User: The target is the flagellar biosynthesis protein FliT from an unclassified Erwinia: MKLAPSLQQNYQHLLQLSQTMLRLANQGDWDTLVTEEAEYAATVKRIEAVTVVTPLTPVALQQLRPLLRHLLDNEIEIRRLVKRRQDELGQLMNNNTQQKNVLKAYGNMAGNVLMHPTASR

The starting design is a nanobody: QVQLQESGGGLVQAGGSLRLSCAASGNIPPSDIIGWYRQAPGKERELVAGIGGFAVKVYADSVKGRFTISRDNAKNTVYLQMNSLKPEDTAVYYCAVWDTFRDVADTEYAYWGQGTQVTVSS

Computed backbone of the complex, before any changes:
């Protein structure tokens, strides 16, 4: 069975958001990154809700593989850039509110969106 | 290297429920899915359900609507809630970790637990 259109749309949206988040992280626009992470998390919740009604089949998962690879590559690079930023701020300004918001956003996202069962902890 | 330990199998009457658990130890790469395969006597192993990142949950057609996979990241444990069990669900259930980017039928590089028997009587 092919990937349901509503799931395809949501996963495509998730990819678009991850690409935007990667761009923002590269530009150092951390405030906007945090805002986009909220919509990313909401999109993950919509996907969860859709899979309750229309579960993924193995065939649909195979069709998603290129998109999932893109999401993973983006997530890895975003996490690297955030980590580098956290280290920079930790050296200079400790307890910066922007740093705390980014740390919270990525802590929450790792539990919901990054697939590694133990790496995000 | 990942180590997987299954539990929760047993004997149950048709229409009943069981909950399988798979405790994982070690580091699972972020590209991986963890889940369940089953093998009935004289049959090939088949995918039952899997859970991964990005809200990926996959189910075989034969179990959708009856089985639910979930994950407790704090315990590094994946659960399979099996409801409305049928005699056809009788099999050894294996926890497995496999790469998202491989075909789910390609079991050669998956990492496997030892299996737990589920028997559904009529």

How does it sit?

Model: All structures and binding changes here are a computational model's predictions, not observations. Numbering is sequential along each chain, rather than by an antibody scheme.

The nanobody lies against FliT's helices, mainly through CDR2 and CDR3. Its Phe54 packs against target Leu68, Leu71, Leu72 and Val113, while its Phe101 rests on Arg69 and Leu72. Binder Val58 and Tyr59 follow the target loop from Pro55 to Thr57.

User: What happens with Gly53 to Arg and Thr100 to Val?

Model: This design ranks better and becomes the parent sequence. In CDR2, Gly53 only grazes the target, whereas Arg forms a salt bridge with target Glu75, despite the like charge of Arg79 nearby. In CDR3, Val100 trades target Leu68 for Leu61 and gains a hydrogen bond between its backbone and Arg65. Either mutation could contribute.

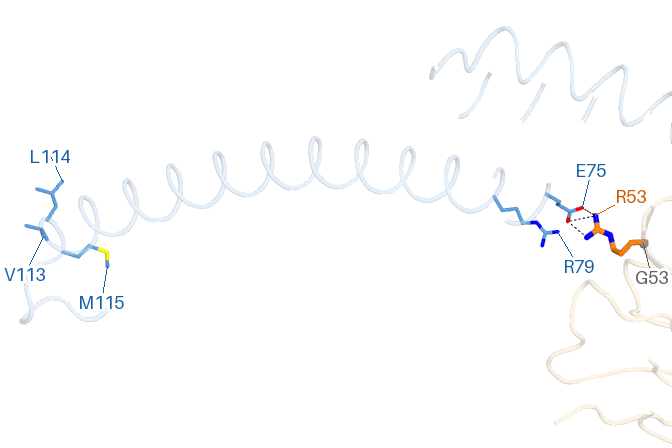
Gly53 to Arg near target Glu75 and Arg79, with the old side chain gray, the new one orange and target residues blue. Only one of the repeated predictions is pictured each time, with dashes for its possible hydrogen bonds; the text goes by what most predictions agree on, which may be fewer bonds.

User: And Arg102 to Ile?

Model: It ranks about the same, so the parent sequence stays. This CDR3 residue hydrogen-bonds to target Arg65 through its backbone, which Ile does too.

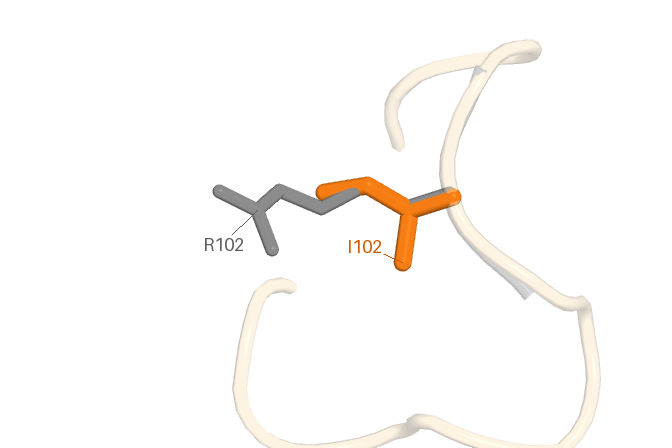
Arg102 to Ile, with no target residue close enough to draw.

User: What about Val56 to Met?

Model: The score is essentially unchanged, and Val stays. The longer Met in CDR2 keeps target Leu68 and reaches Leu61, but binder Val58 loses Leu61, and binder Phe54 exchanges Leu68 for Leu14 and Glu75. Packing seems to be redistributed with little net gain.

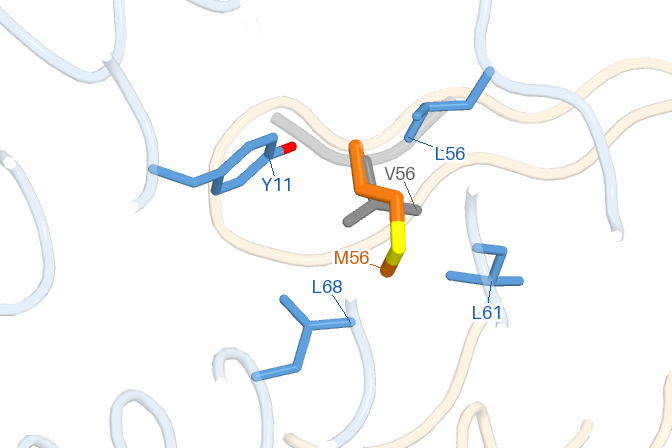
Val56 to Met among target Tyr11, Leu56, Leu61 and Leu68.

User: How does Pro29 to Leu fare?

Model: It is superior by the score and joins the parent sequence. Pro29, in CDR1, has no lasting target contact, while Leu packs against Ser120 and Arg121 at FliT's C-terminus. The extra reach may help, as might freeing the backbone from proline's ring.

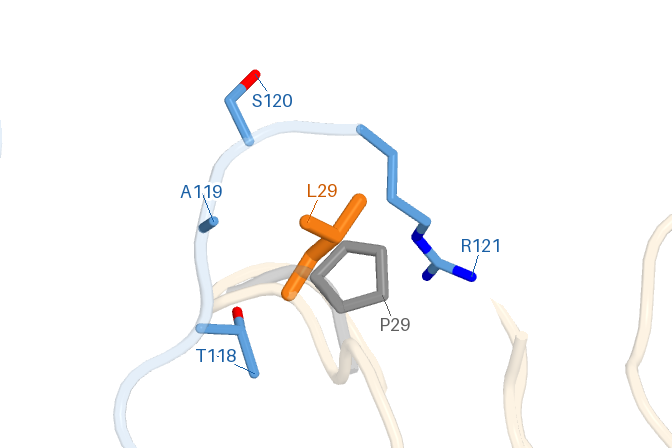
Pro29 to Leu near target Ser120 and Arg121, with the old binder laid onto the new pose.

User: Suppose Gly52 goes to His and Arg102 to Lys?

Model: That design ranks far worse and is dropped. The model cannot place it reliably, so there are no new contacts to read. Gly52 in CDR2 has no steady hold on the target, but a bulky ring could crowd its loop. The two mutations' effects cannot be separated here.

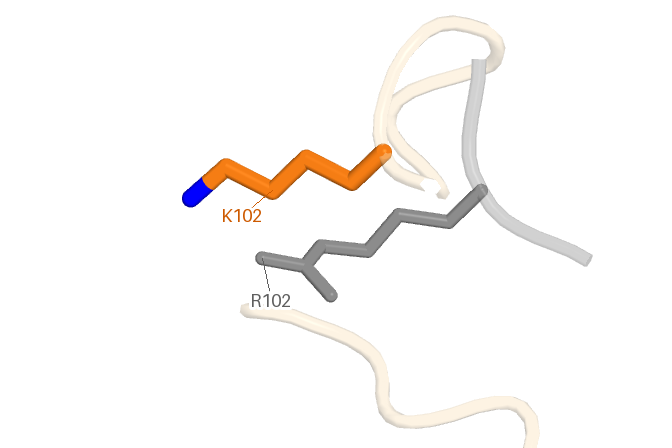
Arg102 to Lys, with no target residue within drawing range.

User: What do Pro30 to Phe and Arg53 to Gln do?

Model: Together they rank level with the parent sequence, and neither is kept. In CDR1, Pro30 touches only target Leu72. Phe adds Ile76, Arg79 and Pro117 through Ala119, plus a backbone hydrogen bond with Thr118. Meanwhile, binder Gln53 gives up the Glu75 salt bridge and rests on target Leu114. The gain may offset the loss.

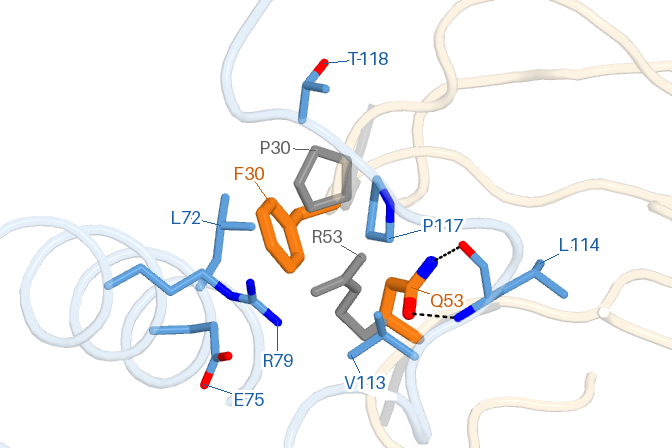
Pro30 to Phe and Arg53 to Gln near target Leu72, Glu75, Arg79, Leu114 and Thr118.

User: And Arg102 to Ile on the current parent sequence?

Model: This time it is far inferior by the score and is discarded. No dependable pose emerges. The design differs from the earlier Ile102 one only by Leu29, and the parent's backbone bond to target Arg65 does not explain the contrast.

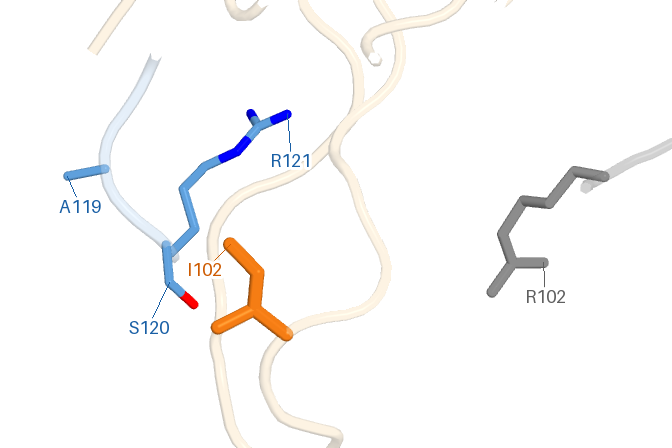
Arg102 to Ile near target Ala119, Ser120 and Arg121, with the variant laid onto the earlier design's pose.

User: What about Arg53 to Met?

Model: It ranks far worse, so Arg stays. Uncharged Met cannot form the salt bridge with target Glu75. The nanobody shifts, with Met53 packing against target Leu68 and its backbone bonding to Glu48, while binder Phe54 loses Tyr11 and Leu68. The charge pair probably helps position CDR2.

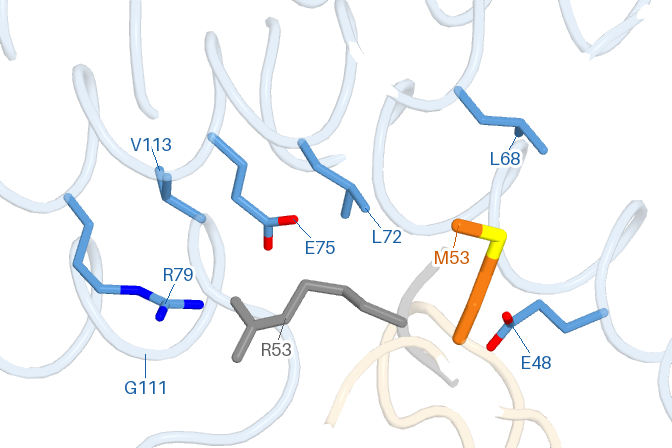
Arg53 to Met with target Glu48, Leu68, Leu72, Glu75 and Arg79.

User: How about Asn27 to Tyr, Gly52 to Ala, Ala55 to Asn and Arg102 to Pro together?

Model: The combination ranks far worse and is set aside. Its placement is too uncertain to interpret. In the parent sequence, Asn27 bonds to target Arg121, Ala55 packs against Ile47 and Glu48, and Arg102 bonds to Arg65. Larger CDR2 side chains could crowd the fit, or proline could distort CDR3, but no single cause is isolated.

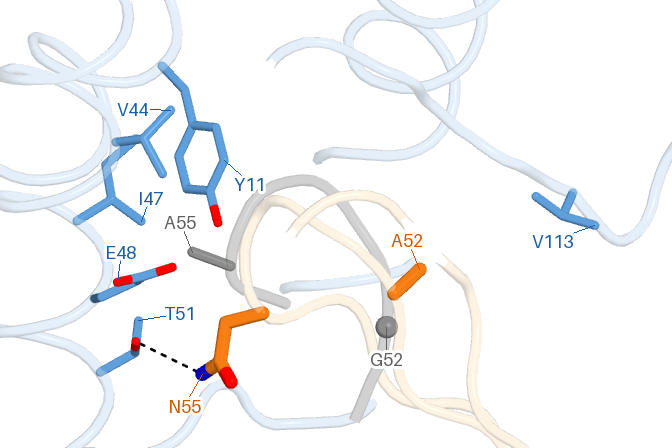
Ala55 to Asn and Gly52 to Ala near target Val44, Ile47, Glu48 and Thr51.

User: What comes of Tyr59 to Glu, Arg102 to Lys, Ala105 to Gly and Thr107 to Ile?

Model: This design ranks better, and all four enter the parent sequence. Glu59 in CDR2 keeps tyrosine's packing against target Pro55 and its backbone bond with Leu56. Lys102 retains the bond to target Arg65, while CDR3 positions 105 and 107 make no stable contact before or after. The gains lie elsewhere: binder Ala55 bonds through its backbone to target Thr51, and binder Lys57 packs against Thr51 and Val52. CDR2 may settle more closely, though no one mutation can take the credit.

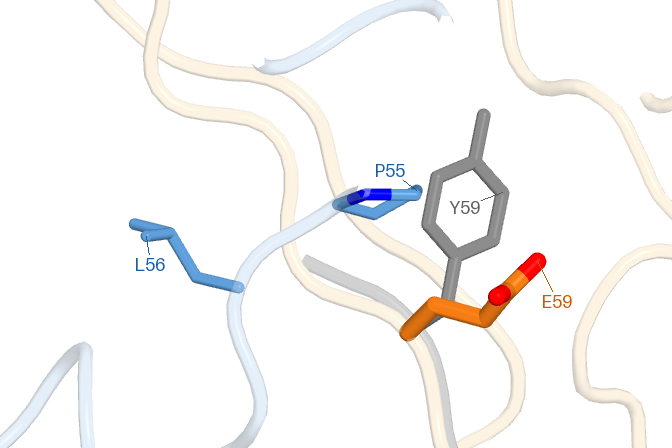
Tyr59 to Glu beside target Pro55 and Leu56.

User: And Asn27 to Asp with Phe54 to Gly?

Model: By the score it is far inferior, and the parent sequence stands. The prediction settles on no convincing arrangement. Asn27 has no regular target contact in this parent, whereas Phe54 nestles among target Leu14, Leu68, Leu71 and Leu72. Removing that ring from its hydrophobic pocket is the likelier cause, though it is not tested alone.

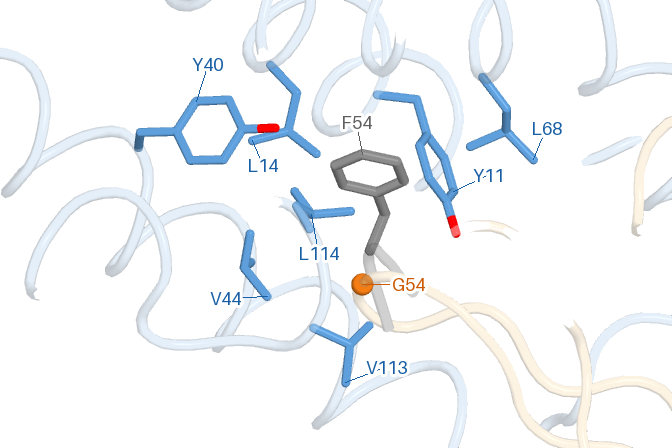
Phe54 to Gly amid target Tyr11, Leu14, Tyr40 and Leu68.

User: How does Arg53 to Trp do?

Model: It ranks far worse and is not kept. Trp packs against target Leu72 and Glu75 but cannot form the salt bridge, and binder Phe54 loses Leu14. As with Met, hydrophobic contact seems a poor substitute for the charge.

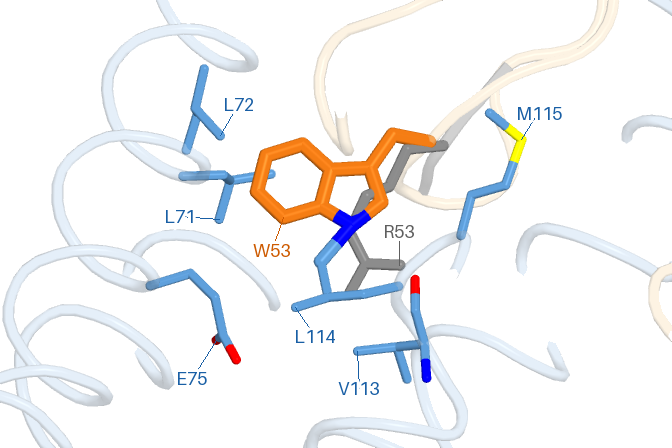
Arg53 to Trp near target Leu71, Leu72 and Glu75.

User: What about Val100 to Leu with Lys102 to Ile?

Model: The design roughly ties with the parent sequence, which stays. Leu100 keeps target Leu61 and adds Leu68, and both mutated positions retain their backbone bonds to Arg65. Binder Phe54 loses target Leu14, perhaps cancelling the added packing.

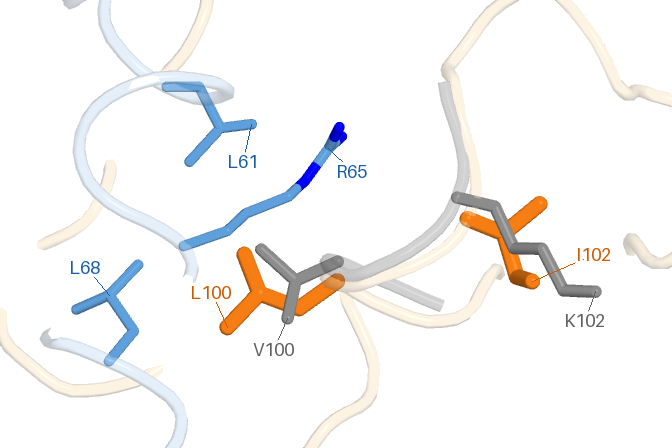
Val100 to Leu and Lys102 to Ile, with target Leu61, Arg65 and Leu68.

User: And Ala55 to Pro with Asp103 to Ser?

Model: That pair ranks far worse and is left out. Pro55 in the binder adds packing against target Val44 but loses the backbone bond to Thr51, and it takes over Phe54's bond to target Tyr11. In CDR3, Ser103 only brushes target Arg65, where Asp makes a salt bridge. Either the altered CDR2 backbone or the lost charge could be responsible.

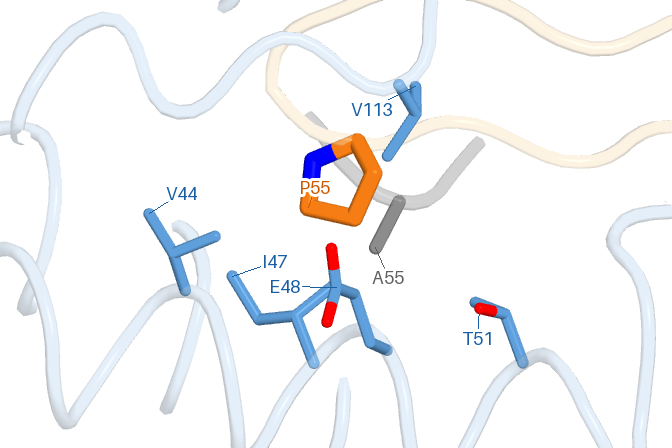
Ala55 to Pro near target Val44, Ile47, Glu48 and Thr51.

User: What does Val56 to Ile do?

Model: It is far inferior by the score, so Val remains. Val56 packs against target Leu68, but the Ile design yields no trustworthy pose. Since Met is tolerated on an earlier parent sequence, size alone is an unlikely explanation. Isoleucine's stiffer, branched shape may fit poorly, although no contacts confirm this.

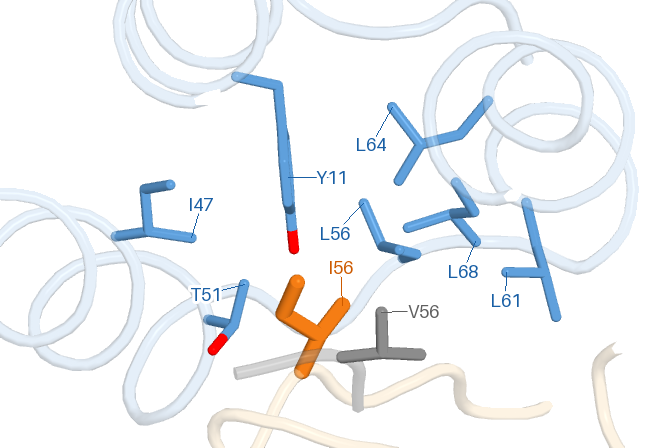
Val56 to Ile near target Leu56, Leu61 and Leu68, with the variant laid onto the earlier design's pose.

User: Which design is best overall, and what does FliT want from a binder?

Model: The best carries Leu29, Arg53, Glu59, Val100, Lys102, Gly105 and Ile107, and ranks far better than the start, with a confidently predicted interface: QVQLQESGGGLVQAGGSLRLSCAASGNILPSDIIGWYRQAPGKERELVAGIGRFAVKVEADSVKGRFTISRDNAKNTVYLQMNSLKPEDTAVYYCAVWDVFKDVGDIEYAYWGQGTQVTVSS

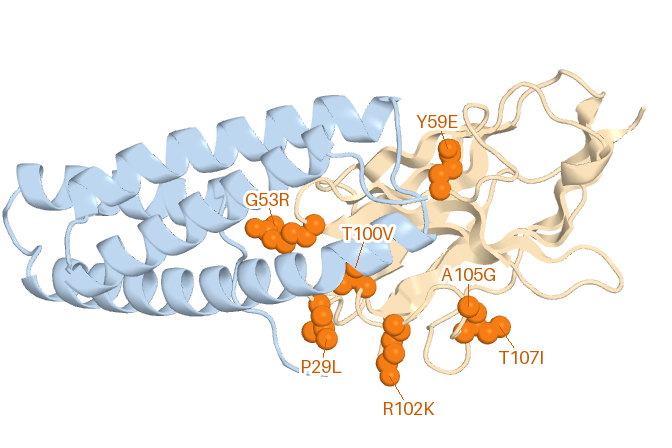
The whole final complex, with the target pale blue, the binder pale orange and side chains that differ from the start as orange spheres.

The predictions favor a hydrophobic center flanked by charge pairs. Binder Phe54 fills the pocket of target Leu14, Leu68, Leu71 and Leu72, while Val56, Val58, Val100 and Phe101 cover the face from Leu61 to Leu72. Binder Arg53 supplies a positive charge for target Glu75, and Asp103 a negative one for Arg65. A small Ala55 fits against target Ile47 and Glu48, and the backbones of binder residues 57 and 59 bond with Leu56. Leu29 helps when introduced, although its contacts do not persist in the final interface.

The predictions disfavor Met or Trp at binder position 53 and Ile at 56, and Ile at 102 is inconsistent. On weaker evidence from combined mutations, they also argue against replacing the binder's Gly52, Phe54, Ala55 or Asp103.